Edits to a minibinder against a Parcubacteria serine hydrolase

The target was a serine hydrolase FSH domain-containing protein from the Parcubacteria group.

Target sequence: MPAKIAEWFDVLKNYEQYINENTIFIGHSLGGIFALRILEKLEHPIKAAILAGTPVGVRPIANYDRDSSFSGFAFDWEAIRKKAQHFDVFQSDNDPYVGLENGKELSKNLGVELSFIPNAGHFNKRAGYLKFEKLRDKVLEILKK

Starting binder sequence: MLELDFDNVNIIIIGDDDDDDDDDLVLYLIFSEKGKPPTLVVIRDDGDVEEYPIDEDELLDIISSFVANPDDDD

All structures and binding outcomes described here came from computation, and none was measured.

Round 1. Changing binder leucine 4 to phenylalanine, isoleucine 13 to valine and aspartate 45 to proline was expected to make little difference to binding. Loop residue Phe4 still lay against target Leu140 and Lys144, and Val13, in the first strand, still met target Ile26. Pro45 stayed beside target Trp8 but could not keep the aspartate's salt bridge to Lys4. The starting design remained the incumbent.

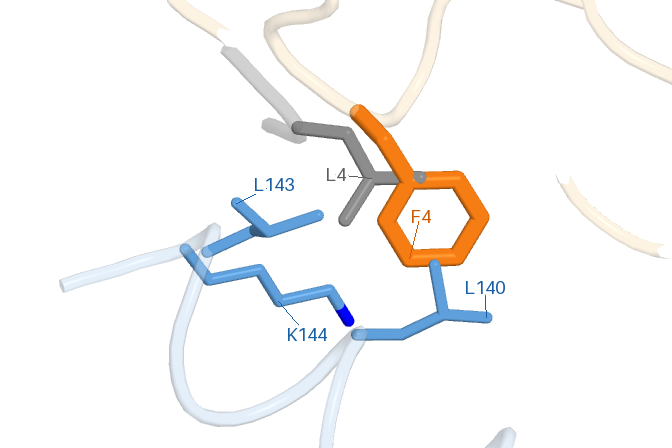
Leucine 4 to phenylalanine beside target Leu140, Leu143 and Lys144, with the old side chain gray, the new one orange and target residues blue. Here and below, any dashes link polar atoms that lie close in one sampled model; only those that persist from model to model count as bonds in the text.

Round 2. Isoleucine 12 to aspartate and isoleucine 14 to aspartate were together expected to hurt greatly, and were rejected. Both isoleucines had hydrogen-bonded through their backbones along the target strand spanning Ile24 to His28. The side chain of Ile12 had touched target Ile19, Thr23 and Phe25, and that of Ile14 had touched Gly31, Phe34 and Ala35. The variant could not be placed reliably, probably because burying charges on this largely nonpolar surface is costly.

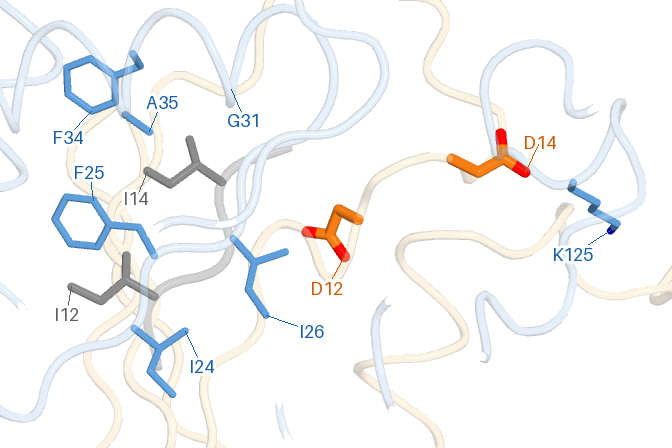
Isoleucine 12 to aspartate and isoleucine 14 to aspartate, overlaid on the earlier pose near target Phe25, Ile26 and Phe34.

Round 3. Isoleucine 12 to proline, aspartate 23 to glycine and isoleucine 63 to leucine were also expected to hurt greatly, and the incumbent stood. No dependable binding arrangement emerged. Proline was the likeliest cause, since it lacks the amide hydrogen that binder Ile12 used in pairing with the target strand, although the loop and helix edits were not tested separately.

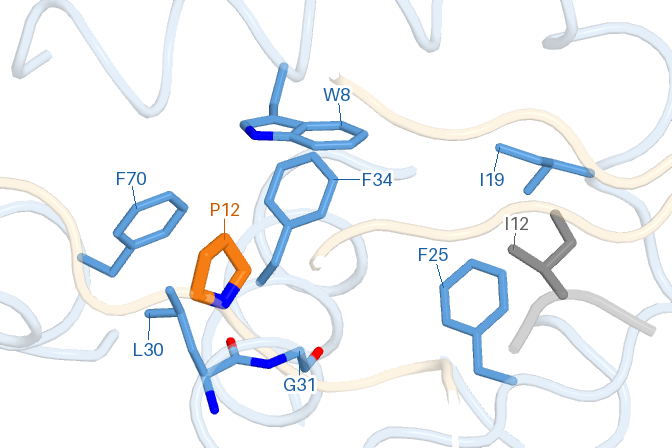
Isoleucine 12 to proline, overlaid on the earlier pose near target Ile19, Phe25 and Phe34.

Round 4. Leucine 4 to tyrosine and aspartate 23 to glycine were expected to help, and both entered the new incumbent. Tyr4 rested against target Leu140 and Leu143, whereas the leucine had met Leu140 and Lys144. Gly23 gave up a hydrogen bond to target Lys4 and a salt bridge to Arg66. Elsewhere, binder Asp5 gained a backbone hydrogen bond with target Leu143, and binder Asp16 a hydrogen bond to Ser29. A more flexible loop may have let neighboring residues settle, but neither edit could be credited alone.

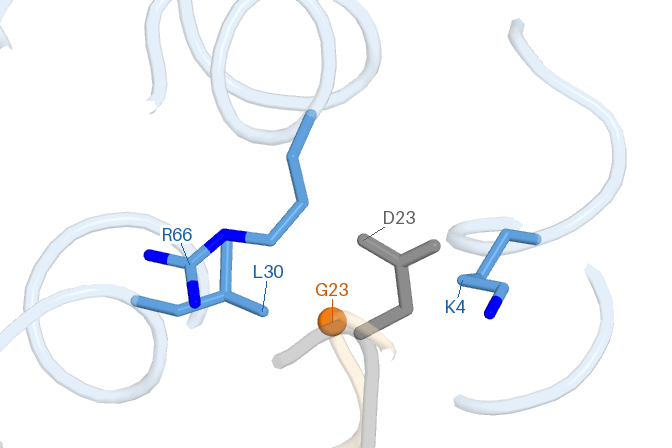
Aspartate 23 to glycine near target Lys4, Leu30 and Arg66.

Round 5. Valine 9 to methionine, isoleucine 14 to valine and leucine 27 to threonine were expected to hurt, and none was kept. Met9 retained target Leu143 but lost Ile24. Val14 preserved the strand pairing but no longer reached target Ala35. Thr27, in the second strand, offered target Trp8 a smaller, more polar partner. Reduced nonpolar contact may have outweighed new polar interactions elsewhere, though the responsible edit was unclear.

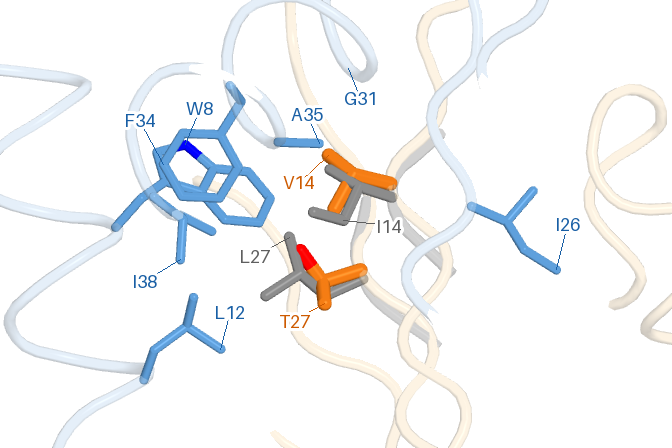
Isoleucine 14 to valine and leucine 27 to threonine near target Trp8, Phe34 and Ala35.

Round 6. Leucine 2 to serine, aspartate 16 to glutamate and isoleucine 63 to valine were expected to help, and all were carried forward. Ser2 only grazed target Lys145, replacing a leucine with no lasting partner. Glu16, in the first strand, kept the salt bridge to target Arg66 and the contact with Leu30 but released Ser29. In the helix, Val63 touched target Ile26 and Val139 instead of Arg136 and Val139. That more nonpolar setting plausibly suited valine, although its contribution was not isolated.

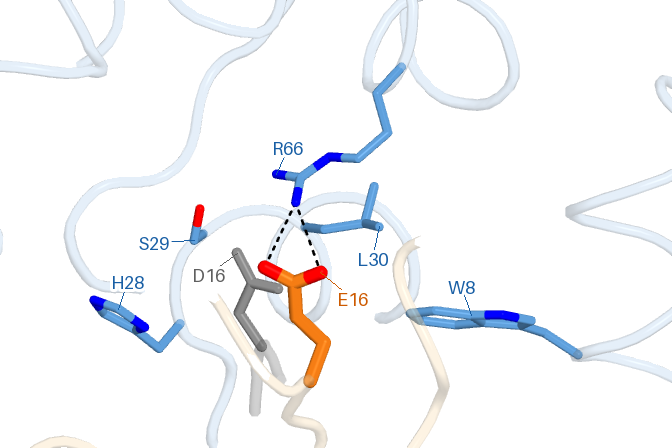
Aspartate 16 to glutamate near target Ser29, Leu30 and Arg66.

Round 7. Leucine 29 to isoleucine and leucine 60 to isoleucine were expected to leave binding about the same, so the incumbent stayed. Ile29, in the second strand, still met target Tyr18, and Ile60, in the helix, still met target Arg136 and Leu140. Both sites apparently accepted different branching when size and nonpolar character were preserved.

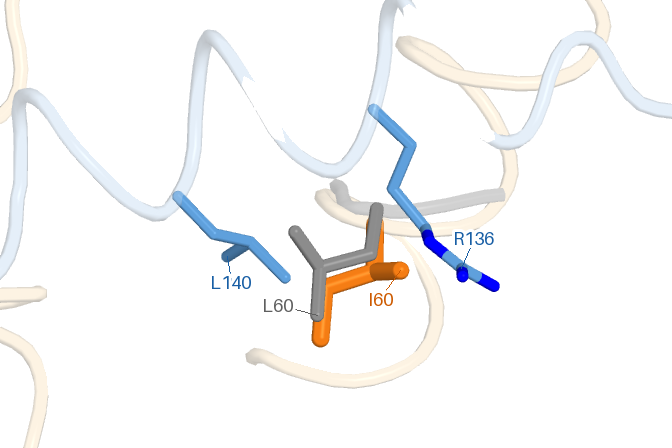
Leucine 60 to isoleucine beside target Arg136 and Leu140.

Round 8. Serine 2 to histidine, phenylalanine 31 to leucine and leucine 60 to tyrosine were expected to hurt and were discarded. His2 found no stable partner, and neighboring Glu3 lost its backbone hydrogen bond with target Lys145. Leu31 maintained contact with target Tyr18, while Tyr60 kept target Leu140 but lost Arg136. A loosened binder terminus or an awkward fit for the ring in the helix could each have contributed.

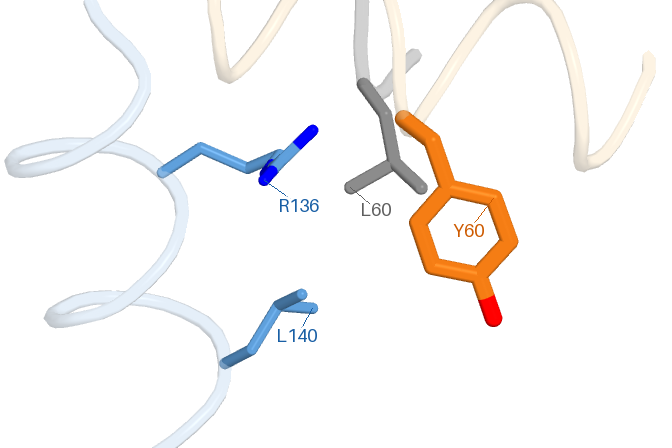
Leucine 60 to tyrosine near target Arg136 and Leu140.

Round 9. Isoleucine 43 to leucine and valine 63 to aspartate were expected to hurt severely, leaving the incumbent in place. Leu43, in the third strand, shifted from target Tyr15 to Val11. Asp63 lost the valine's contacts with target Ile26 and Val139 and formed no lasting replacements. The carboxylate was the more probable cause, because those hydrocarbon side chains could not compensate it for leaving water.

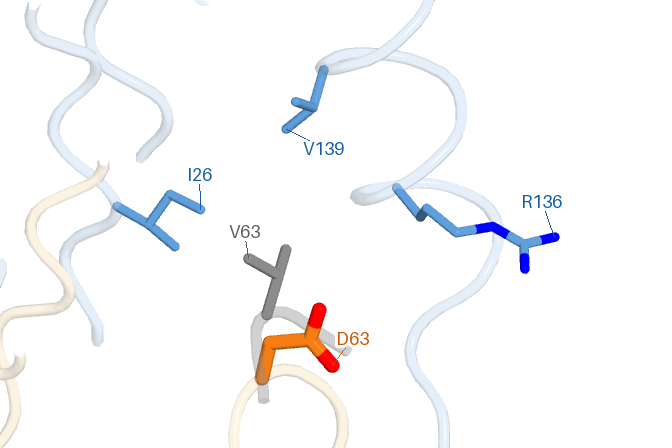
Valine 63 to aspartate near target Ile26, Arg136 and Val139.

Round 10. Valine 63 to asparagine with serine 64 to methionine was expected to hurt greatly, and neither was retained. Asn63 touched target Leu135 rather than Ile26 and Val139. Met64 reached target His28 and Leu135, but the serine's backbone hydrogen bond with Phe132 disappeared, as did the contact of binder Ala68 with target Leu130. A polar group at 63 and added bulk at 64 may both have unseated the helix.

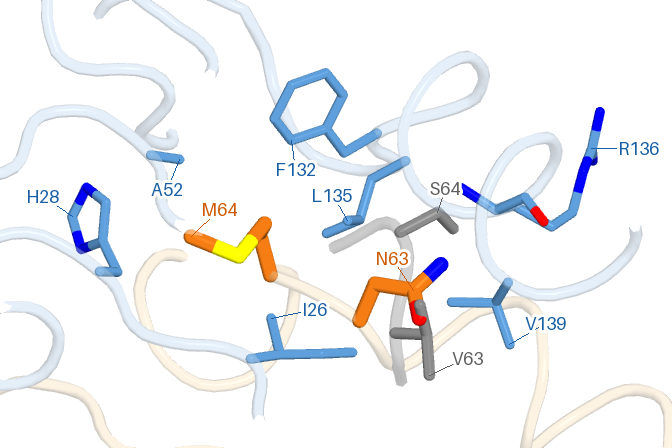
Valine 63 to asparagine and serine 64 to methionine near target Ile26, Phe132, Leu135 and Val139, with the old binder overlaid on the new pose.

Round 11. Isoleucine 13 to valine, aspartate 22 to glutamine and isoleucine 43 to glutamate were expected to hurt, and the incumbent was unchanged. Val13 kept target Ile26, as in round 1. Loop residue Gln22 bonded to the backbone of target Met1 in place of the earlier link to Lys4. Glu43 touched target Val11 and Tyr15 and hydrogen-bonded to the latter. The contacts did not clearly explain the decline, though partly burying the glutamate may have been costly.

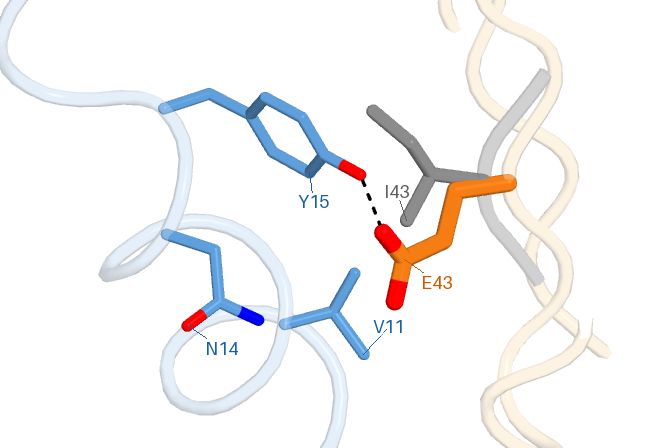
Isoleucine 43 to glutamate near target Val11, Asn14 and Tyr15.

Round 12. Isoleucine 12 to leucine, aspartate 18 to methionine and phenylalanine 66 to lysine were expected neither to help nor to hurt, and were not adopted. Leu12 lost target Tyr18 and Thr23 but kept Phe25 and the strand pairing, unlike the aspartate and proline variants, which could not be placed. Position 18 remained unengaged. Lys66 gave up the ring's contacts with target Ile26, His28 and Leu135, but binder Val67 took over Ile26 and Leu135, which may have offset the loss.

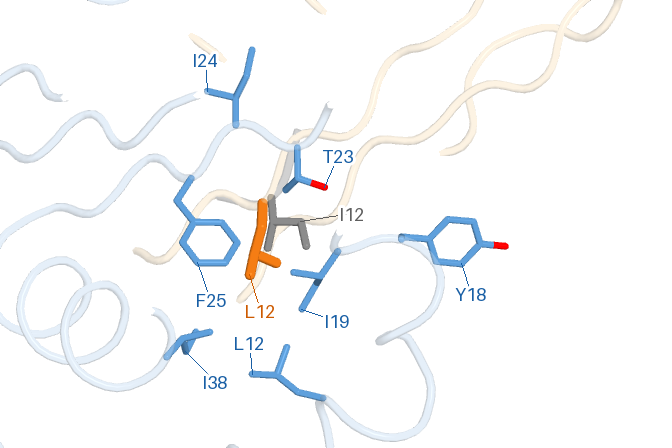
Isoleucine 12 to leucine near target Tyr18, Thr23 and Phe25.

Round 13. Leucine 27 to aspartate and serine 64 to leucine were expected to hurt badly and were rejected. Leu27 had only brushed target Val11 and Leu12, whereas Asp27 met Trp8 and formed a salt bridge with Arg66 as the binder shifted position. Leu64 lay against target Arg136 but, like methionine, lost the backbone bond with Phe132. The new salt bridge apparently could not make up for the disturbed fit.

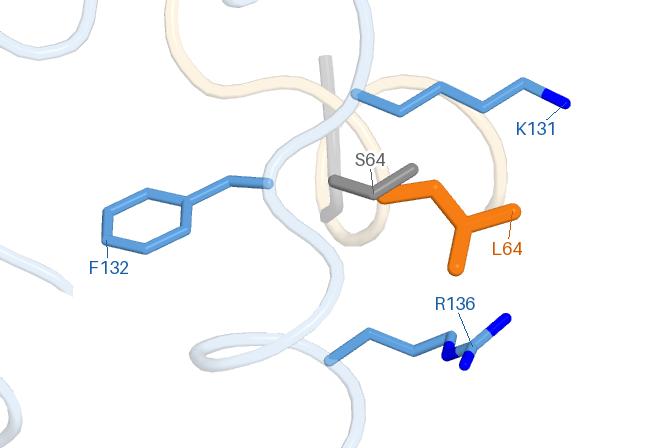
Serine 64 to leucine near target Lys131, Phe132 and Arg136.

Round 14. Serine 64 to tyrosine, phenylalanine 66 to isoleucine and alanine 68 to phenylalanine, all in the helix, were expected to hurt greatly, and none was kept. Tyr64 touched target Phe132 and Arg136 without the backbone bond. Ile66 had no persistent partner, and Phe68 met target Lys131 and Phe132 instead of Lys125 and Leu130. Binder Asp61 also lost its salt bridge to target Lys131. Large rings replacing small residues probably kept the helix from seating closely.

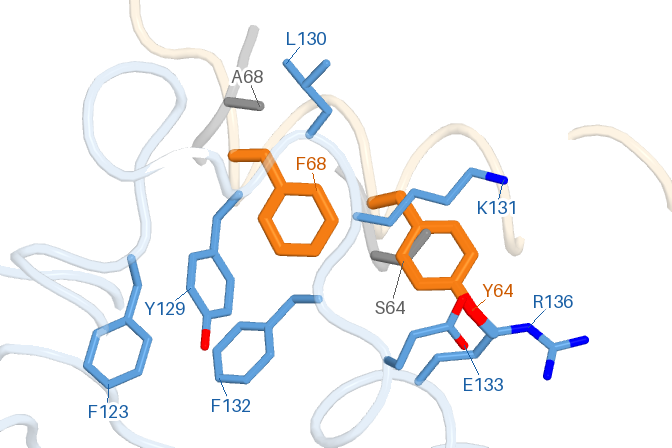
Serine 64 to tyrosine and alanine 68 to phenylalanine near target Leu130, Lys131, Phe132 and Arg136.

Round 15. Serine 2 to aspartate, isoleucine 14 to alanine and aspartate 22 to glutamate were expected to have little net effect, so the incumbent stood. Asp2 gained a hydrogen bond to target Lys145, while Glu22 lost the one to Lys4. Ala14 relinquished target Phe34 and Ala35 but kept Gly31 and paired through its backbone with Ile26 and His28. This tolerance suggested that the smaller side chain at 14 was not by itself the problem in round 5.

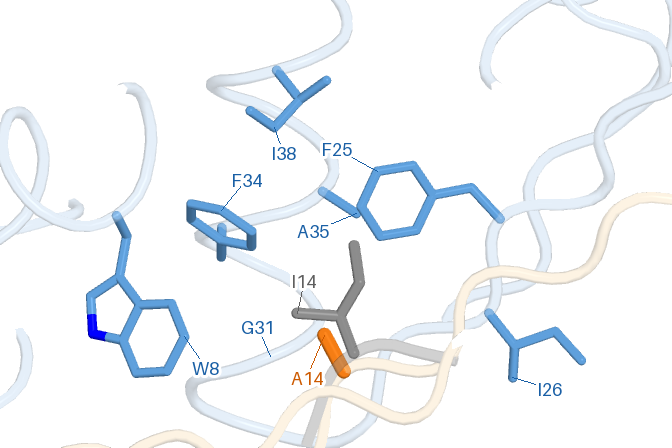
Isoleucine 14 to alanine near target Ile26, Gly31, Phe34 and Ala35.

Round 16. Glycine 15 to valine and phenylalanine 31 to leucine were expected to leave binding essentially unchanged, and were not carried forward. Val15, in the first strand, only skimmed target Trp8, His28 and Gly31, adding little to the glycine's faint contact with Trp8. Leu31 again met target Tyr18, making that edit an unlikely cause of the decline in round 8.

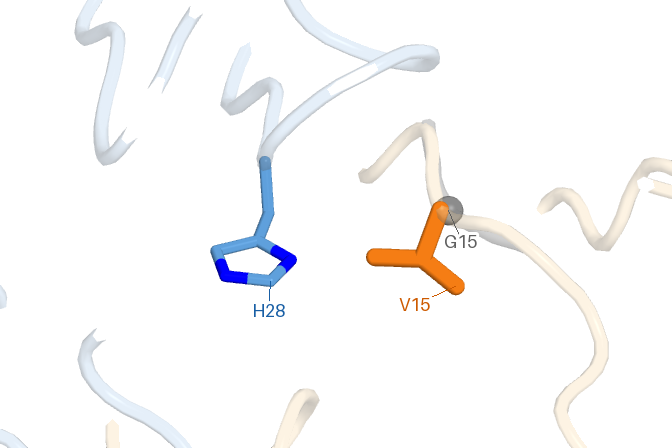
Glycine 15 to valine beside target His28.

The best design overall was the incumbent from round 6, which was predicted to bind far better than the start, with a confidently modelled interface. It carried leucine 2 to serine, leucine 4 to tyrosine, aspartate 16 to glutamate, aspartate 23 to glycine and isoleucine 63 to valine.

Final binder sequence: MSEYDFDNVNIIIIGEDDDDDDGDLVLYLIFSEKGKPPTLVVIRDDGDVEEYPIDEDELLDIVSSFVANPDDDD

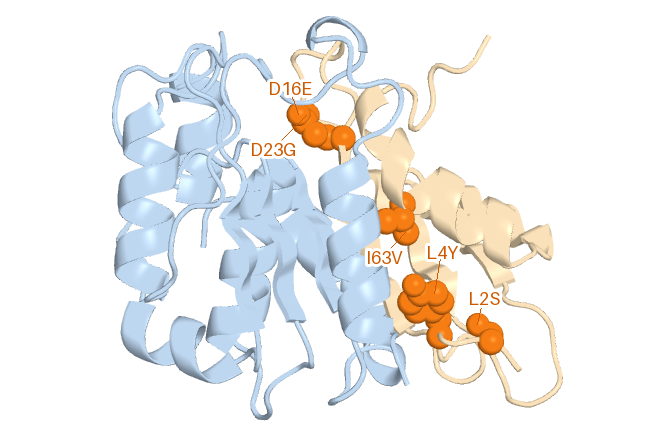
The final complex, with the target pale blue, the binder pale orange and side chains that differ from the start as orange spheres.

Against this target, the predictions favored a binder strand, residues 10 to 14, paired with target Ile24 to Ile26 and presenting nonpolar side chains from 11 to 14. Isoleucine or leucine served at 12, and even alanine was tolerated at 14. In the helix, they favored valine at 63 against target Ile26 and Val139, an aliphatic residue at 60, and a small residue at 64 that preserved the backbone bond with target Phe132. Phe66 contributed contacts but appeared replaceable when Val67 compensated.

Around this core, the favored design placed Tyr4 against target Leu140 and Leu143, had glycine at 23, and presented nonpolar residues at 25, 29, 31 and 43 to target Trp8, Tyr15 and Tyr18. Its acidic Glu3, Glu16 and Asp61 paired with target Lys144, Arg66 and Lys131, respectively. Although each was tested only alongside other edits, the predictions argued against aspartate at 12 or 14, proline at 12, polar residues at 27, 43 or 63, and bulky side chains at 64.